# Mutating a nanobody against a Thorarchaeota core-binding domain protein

The target is a core-binding (CB) domain-containing protein from Candidatus Thorarchaeota.

Target sequence: MEEKEFVAFMKKERKSDSTIAACLNDIMEFETYLEQKGTSLVKAIPSDLESFAQDYKNKKRTSKLMWTLSHFFEFIDNKELLFTARKIRKGKIKATRKPFKIKDFRGINSEHAIKLAEIGIDNVAKMLEVGKTSEMRLKLSKQTGLNIKIIEEIVKLSDLARIQGLKGIRARLYYNAGFDFLEKLRQTSPEELLQITREFVERTGFDGIAPLPKEAKGAIEAAKKLPDIIEW

Starting nanobody, numbered sequentially: EVQLVESGGGLVQAGGSLRLSCAASGFTISGLVSTWYRQAPGKEREWVAAIMIGDYTEYADSVKGRFTISRDNSKNTVYLQMNSLKPEDTAVYYCNVFRPPARRSDFDYWGQGTQVTVSS

Computed backbone of the complex, before any changes:
């Protein structure tokens, strides 16, 4: 951190010495948080900021932290983080519930989930971030020692989990029944989806009930509204 | 030519074990759903166990804890390890392999069956 240059920036903005000292402490707290997660101020992304804000129960403390960090992000000209800090401070982005954990998908091998968690990938949001491209998935395969097909499965399950209600057991059902890409859900009808999932449950003894008509329609509609974020 | 060939059946005393094999030729079982069914004389065919994509498995309540389905992709073979066998397990055991989604799949093949007889 370029502390001297940031202090000069804040003095140019007419902040008091006591205000500047408090800001430096706030920035140091965020930096320590990032280091514990294996990242840094330079590599920080919006989800890191959202997670940091979520750990605070005190709304006034959160507001002050976001005010401080917005000045820092302005100083380093990080427009994406600046925008995120301002939205959190004004309450336009809810403190998000923790993303669904990879270990909680039905049928996930616990050793595979542990290997991913050891390098910081314990939830669907992280998996979708680091698994976006074939090159990135190959890198994960090498880092974890997991077969590329295992990485692909977890990315596909995580992508399905973007649909509300399609987590855990439901993600496994749709995936194993043949709906392993969102595009396949967009291209089917509710009637066909119902028939395919019912047949799958009957033929395999899958431990879960087939979707109800309203659920099937909702899943297809949600898939049509979601943008593609994974390159295959 | 596509074939599924079951083997490993026979006569066994109650409490004994057998391992059934289902060897596939003409196609690869990797990425497919493999199931075991059984049919006792005078009864309808009943589902026993399945192994799915990602090695996810399910078992009928009547065999859970006693039977284990597995597969070896290098041998293109599905297995059913049957332990603590009971006379009620006496049946012809059939292997089935299909590609999800089942409605649209050209891959939905059955073996000829192997007899399992459990004496009391």
């Amino acid at each position: 951190m370029e502390e001297k240059e940031f202090v000069a920036f804040m003095k140019k903005e007419r902040k008091s010495d006591s205000t500047i000292a408090a800001c430096l402490n706030d920035i140091m707290e965020f930096e320590t948080y990032l280091e514990q997660k294996g990242t840094s101020l330079v590599k920080a992304i919006p989800s890191d900021l959202e997670s940091f804000a979520q750990d605070y129960k005190n709304k006034k403390r959160t507001s002050k932290l976001m005010w401080t960090l917005s000045h820092f992000f302005e100083f380093i000209d990080n427009k994406e983080l600046l925008f995120t800090a301002r939205k959190i401070r004004k309450g336009k982005i809810k403190a998000t519930r923790k993303p669904f954990k990879i270990k909680d998908f039905r049928g996930i091998n616990s050793e595979h989930a542990i290997k991913l968690a050891e390098i910081g990938i314990d939830n669907v949001a992280k998996m979708l971030e680091v698994g976006k491209t074939s090159e990135m998935r190959l890198k994960l395969s090498k880092q974890t020692g997991l077969n590329i097909k295992i990485i692909e499965e977890i990315v596909k399950l995580s992508d399905l989990a973007r649909i509300q209600g399609l987590k855990g057991i439901r993600a496994r059902l749709y995936y194993n029944a043949g709906f392993d890409f969102l595009e396949k859900l967009r291209q089917t009808s509710p009637e066909e989806l119902l028939q395919i999932t019912r047949e799958f449950v009957e033929r395999t003894g899958f431990d879960g009930i087939a979707p109800l008509p309203k659920e099937a329609k909702g899943a297809i509609e949600a898939a049509k509204k979601l943008p593609d974020i994974i390159e295959w | 030519e596509v074939q599924l060939v079951e083997s490993g059946g026979g006569l066994v005393q109650a409490g004994g074990s057998l391992r059934l094999s289902c060897a596939a030729s003409g196609f690869t079982i990797s990425g497919l759903v493999s199931t075991w069914y059984r049919q006792a004389p005078g009864k309808e065919r009943e589902w026993v166990a399945a192994i799915m994509i990602g090695d996810y498995t399910e078992y009928a309540d009547s065999v859970k804890g006693r039977f284990t389905i597995s597969r070896d992709n290098s041998k293109n073979t599905v297995y059913l390890q049957m332990n603590s066998l009971k006379p009620e397990d006496t049946a012809v055991y059939y292997c089935n392999v299909f590609r999800p989604p089942a409605r649209r799949s050209d891959f939905d093949y059955w073996g000829q069956g192997t007899q399992v007889t459990v004496s009391s």

All structures here are computed, so read every effect on binding as a prediction, not a measurement.

## CDR2 and CDR3 around the target's Thr204 and Phe206

If we introduce leucine in place of the nanobody's Ile53 and serine in place of Glu58, we see tighter predicted binding. Leu53 keeps the contact with target Tyr175 and adds Asn176. Glu58 sat near the target's Asp207, whereas neutral Ser58 hydrogen-bonds to the Gly205 backbone, plausibly relieving charge repulsion. Either mutation may be responsible, and this mutant becomes the parent.

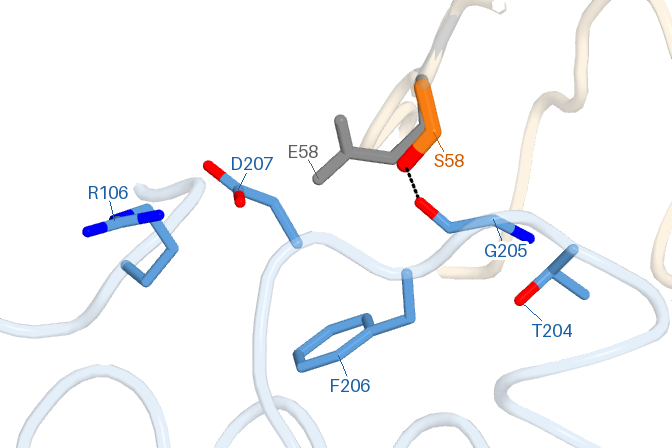
Serine in place of Glu58 near Gly205 and Asp207, with the old side chain gray, the new one orange and target residues blue. In every panel, a dashed line is a polar contact in that particular model; a bond that most other predictions lack is treated as absent in the text.

With tryptophan in place of Tyr56 and leucine in place of Phe98, the nanobody is predicted to perform far worse than the parent. Tyr56 hydrogen-bonds to target Arg106 and lies against Gly107 and Phe206, while Phe98 covers target Arg203 and Thr204. The mutant cannot be placed reliably, so its contacts offer no explanation.

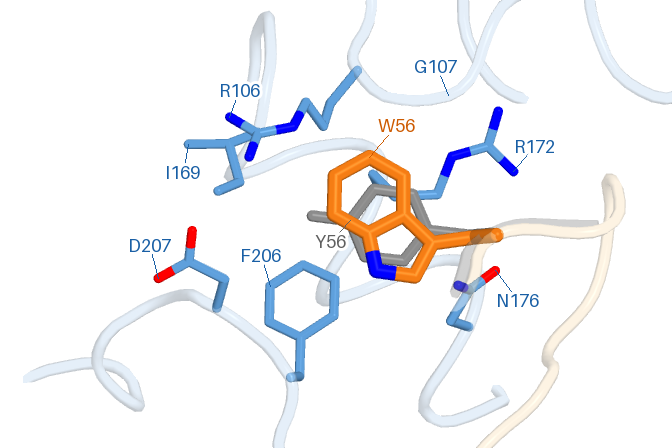
Tryptophan in place of Tyr56, near target Arg106 and Phe206.

The bottom line on tyrosine in place of Met52 and valine in place of Pro101 is much poorer predicted binding. Flexible Met52 fits among target Phe200, Thr204 and Phe206, and Pro101 meets target Ile196. Crowding or a loosened CDR3 could be responsible, but no dependable binding geometry emerges.

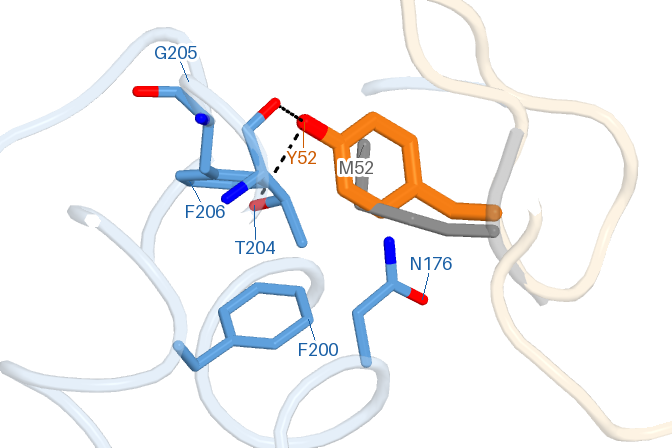
Tyrosine in place of Met52, near target Phe200 and Phe206.

## CDR3 along the target's Glu199 helix

With leucine in place of Ala102 and tyrosine in place of Asp108, predicted affinity comes out ahead. The longer Leu102 reaches target Arg203 as well as Glu199. Tyr108 only grazes Arg203, giving up aspartate's salt bridge, so added packing may outweigh lost charge pairing. Both mutations carry forward.

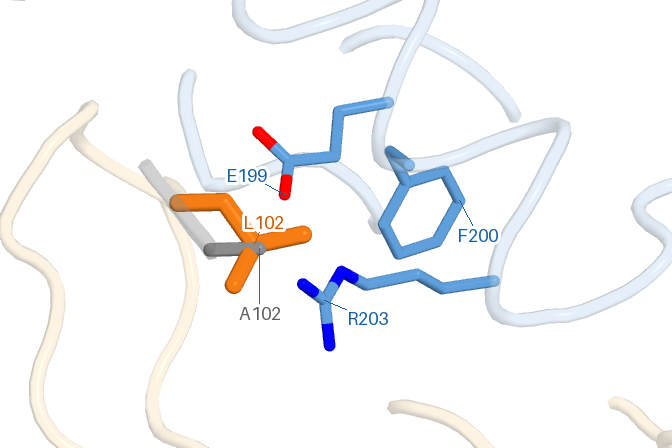
Leucine in place of Ala102, near target Glu199 and Arg203.

What happens with valine in place of Pro100 and aspartate in place of Tyr108 is that modelled binding goes up. Val100 retains proline's contacts with target Ala177 and Gly178 and adds hydrophobic Phe200. Asp108 restores the salt bridge to target Arg203. Both could contribute, and this mutant is the new parent.

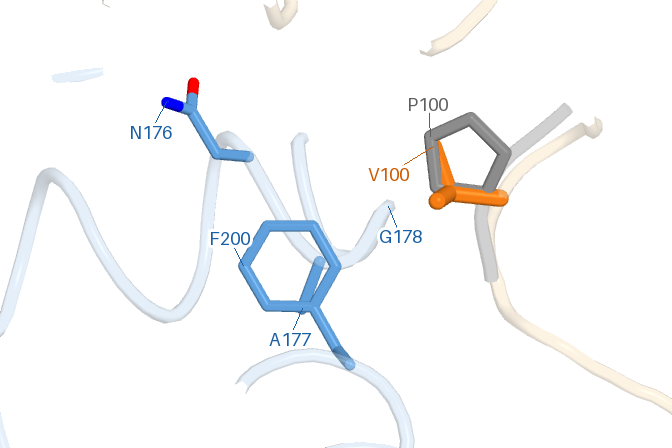
Valine in place of Pro100, near target Ala177, Gly178 and Phe200.

For binding, isoleucine in place of Leu102 with leucine in place of Arg103 is predicted to be detrimental. Residue 102 moves from target Glu199 and Phe200 to Gly178, Phe179 and Ile196, suggesting a rearranged loop. Leu103 finds no lasting partner, whereas arginine hydrogen-bonded to target Thr188 and paired with Glu192.

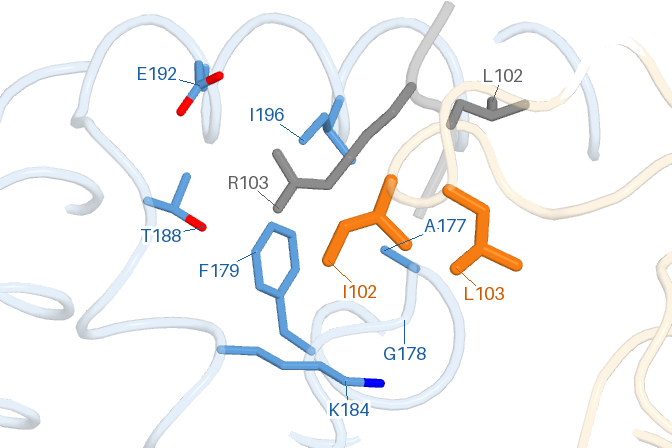
Isoleucine in place of Leu102 and leucine in place of Arg103, near target Phe179, Glu192 and Ile196.

## Around the target's Tyr175 to Phe179

If we introduce asparagine in place of Leu53 and serine in place of Val100, we see much looser predicted binding. Both residues gain hydrogen bonds involving backbone atoms, Asn53 with target Arg172 and Asn176, and Ser100 with target Ala177. These may not repay the cost of stripping water from polar groups where hydrophobic side chains sat.

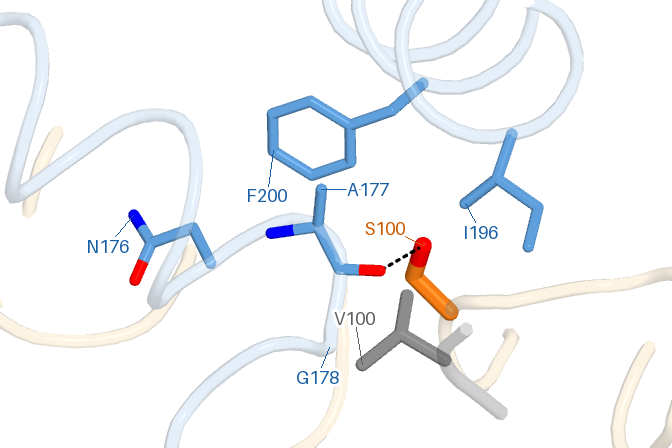
Serine in place of Val100, near target Ala177 and Phe200.

The form with serine in place of Gly54 and valine in place of Ser58 is predicted to perform on a par with the parent. Ser54 hydrogen-bonds to target Tyr175, where glycine made little contact. Val58 trades a hydrogen bond to the target's Thr204 backbone for packing along Gly205 to Asp207. Gains and losses may cancel, and neither mutation is kept.

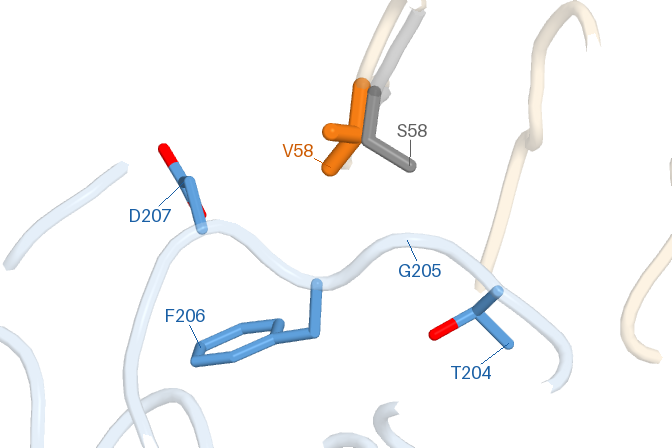
Valine in place of Ser58, near target Thr204 to Asp207.

For glycine in place of Pro101 and phenylalanine in place of Leu102, the bottom line is far poorer computed binding. Proline's packing on target Gly178, Phe179 and Ile196 gives way to a backbone hydrogen bond with Ala177. Phe102 leaves target Glu199 and Phe200 for the patch around Phe179 and Glu192. Glycine's flexibility and the ring's bulk may together unsettle CDR3.

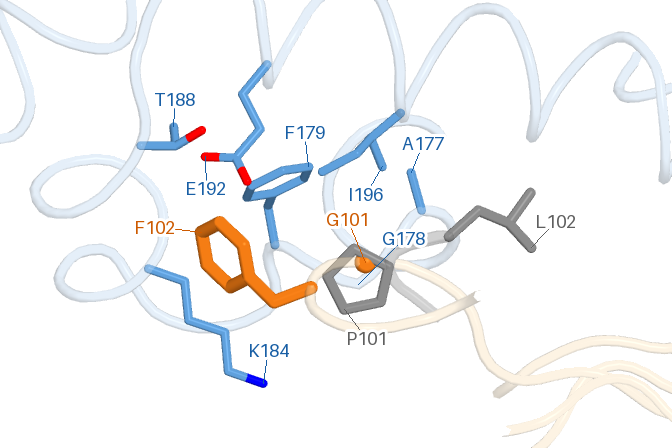
Glycine in place of Pro101 and phenylalanine in place of Leu102, near target Phe179 and Ile196, with the parent laid onto the new pose.

With glutamine in place of Phe98 and tryptophan in place of Pro101, expected affinity comes out far behind. In the parent, Phe98 rests on target Arg203 and Pro101 tucks against target Phe179 and Ile196. Tryptophan may be too large there, although the mutant's placement is too uncertain to tell.

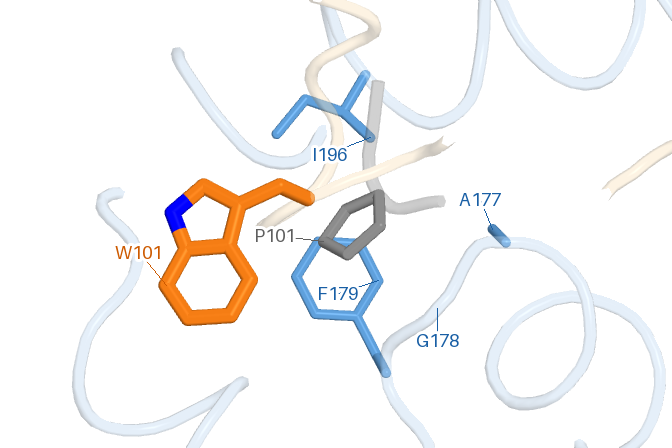
Tryptophan in place of Pro101, laid onto the parent's pose near target Phe179 and Ile196.

Given tyrosine in place of Leu53 and serine in place of Leu102, modelled binding goes down. Tyr53 meets target Tyr175 just as leucine does. Ser102 hydrogen-bonds to target Glu199 but gives up leucine's packing on Glu199 and Phe200, which may be the costlier change.

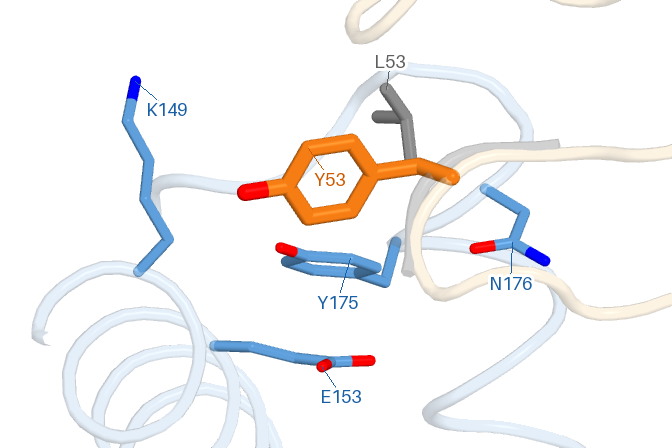
Tyrosine in place of Leu53, near target Tyr175.

Asparagine in place of Gly54 with phenylalanine in place of Val100 is predicted to be strongly detrimental. Asn54 gains a hydrogen bond to target Asn176, and Phe100 leaves target Gly178 while reaching Ile196 and Glu199. However, the nanobody's Met52, Leu53 and Pro101 all lose packing, suggesting that the larger residues displace their neighbors.

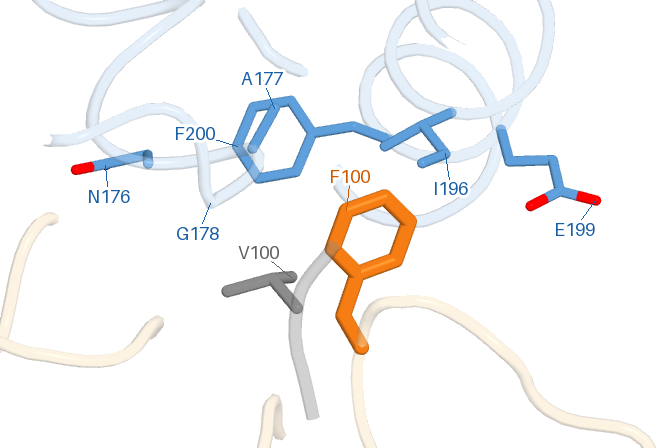
Phenylalanine in place of Val100, near target Ile196 and Phe200.

## The target's Phe206 loop and charged helix face

If we introduce methionine in place of Leu53 and proline in place of Tyr56, we see far looser predicted binding. Met53 loses hold of target Tyr175. Pro56 merely brushes target Asn176, whereas tyrosine spanned Arg106, Gly107, Arg172 and Phe206. Proline may also distort the CDR2 backbone.

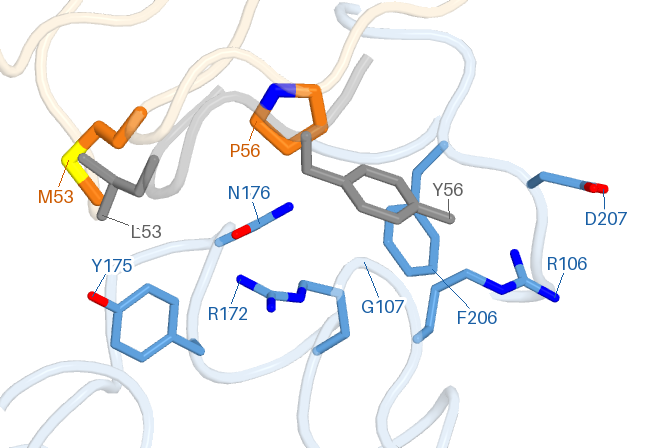
Methionine in place of Leu53 and proline in place of Tyr56, near target Tyr175 and Phe206.

The form with alanine in place of Ser58 and methionine in place of Leu102 is expected to perform about as well as the parent. Ala58 swaps serine's hydrogen bond for contact with target Gly205. Met102 keeps target Glu199 and exchanges Phe200 for Arg203, apparently a fair hydrophobic substitute. The parent stays.

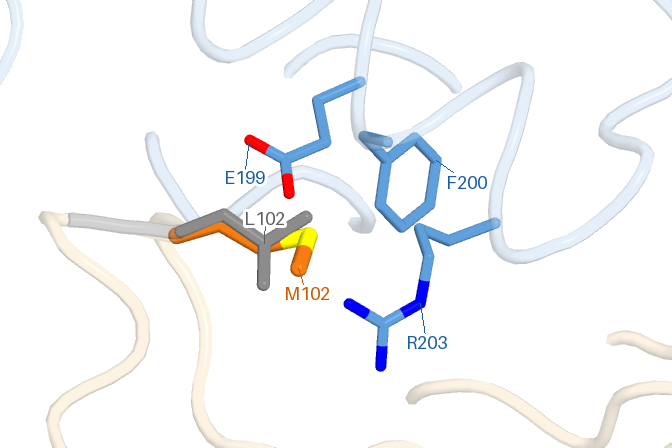
Methionine in place of Leu102, near target Glu199 and Arg203.

The bottom line on glycine in place of Arg103 and glutamate in place of Asp108 is essentially unchanged predicted binding. Glu108 preserves the salt bridge to target Arg203. Gly103 loses arginine's contacts, but the nanobody's Arg104 takes over target Thr188 and Glu192, which may compensate. Neither mutation carries forward.

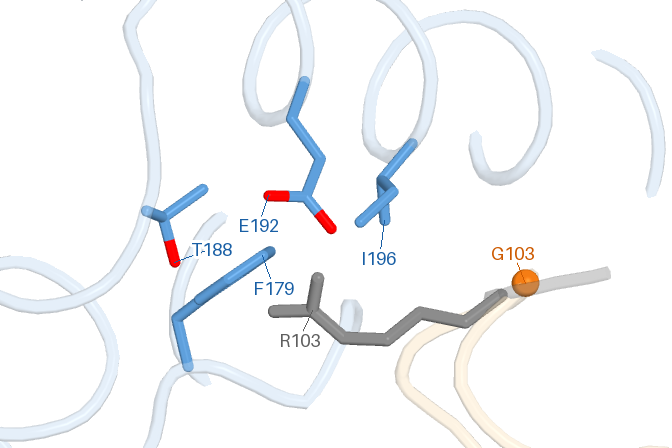
Glycine in place of Arg103, near target Thr188 and Glu192.

With arginine in place of Tyr56 and tryptophan in place of Phe98, computed affinity falls far behind the parent's. Arginine would put positive charge where tyrosine touches target Arg106 and Arg172, and tryptophan would enlarge the ring against Arg203. Without a trustworthy mutant complex, repulsion and crowding remain guesses.

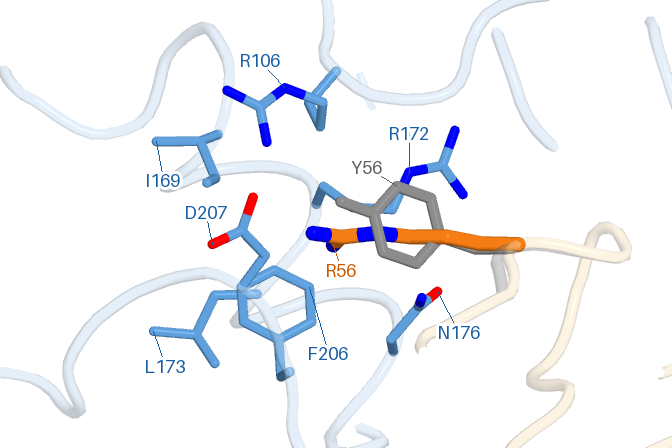
Arginine in place of Tyr56, laid onto the parent's pose near target Arg106 and Arg172.

What happens with lysine in place of Tyr56 and glutamate in place of Asp108 is that predicted binding drops sharply. Of tyrosine's target partners, Lys56 keeps only the like-charged Arg106. Glu108 still pairs with target Arg203 and was tolerated alongside Gly103, so losing the aromatic ring is the likelier cause.

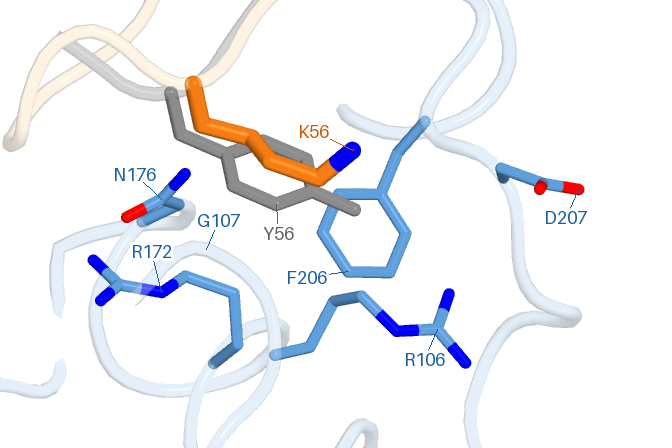
Lysine in place of Tyr56, near target Arg106, Arg172 and Phe206.

## The whole interface

The best design has leucine in place of Ile53, serine in place of Glu58, valine in place of Pro100 and leucine in place of Ala102. It is predicted to bind far better than the starting nanobody, through a confidently modelled interface.

Final sequence: EVQLVESGGGLVQAGGSLRLSCAASGFTISGLVSTWYRQAPGKEREWVAAIMLGDYTSYADSVKGRFTISRDNSKNTVYLQMNSLKPEDTAVYYCNVFRVPLRRSDFDYWGQGTQVTVSS

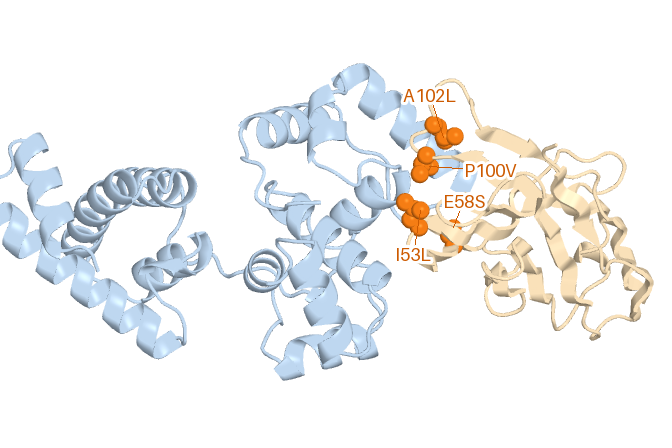
The final complex, with the target pale blue, the nanobody pale orange and side chains that differ from the start as orange spheres.

Because the mutations come in pairs, preferences at single positions are inferences. The predictions favor moderately sized hydrophobic side chains at the center: nanobody Met52, Leu53, Val100, Pro101 and leucine or methionine at 102, covering the target around Tyr175, Ile196 and Phe200. They also favor tyrosine at 56 against target Arg106 and Phe206, and a small neutral residue at 58. Target Arg203 is held by the nanobody's Tyr37, Asn96, Phe98 and an acidic residue at 108, while framework Trp47 covers target Thr204 and Gly205.

The predictions argue against positive charge or proline at nanobody position 56, small polar replacements at 53, 100 and 102, and bulky rings at 52 or 100 to 102. Here, new hydrogen bonds seldom appear to make up for disturbed hydrophobic packing.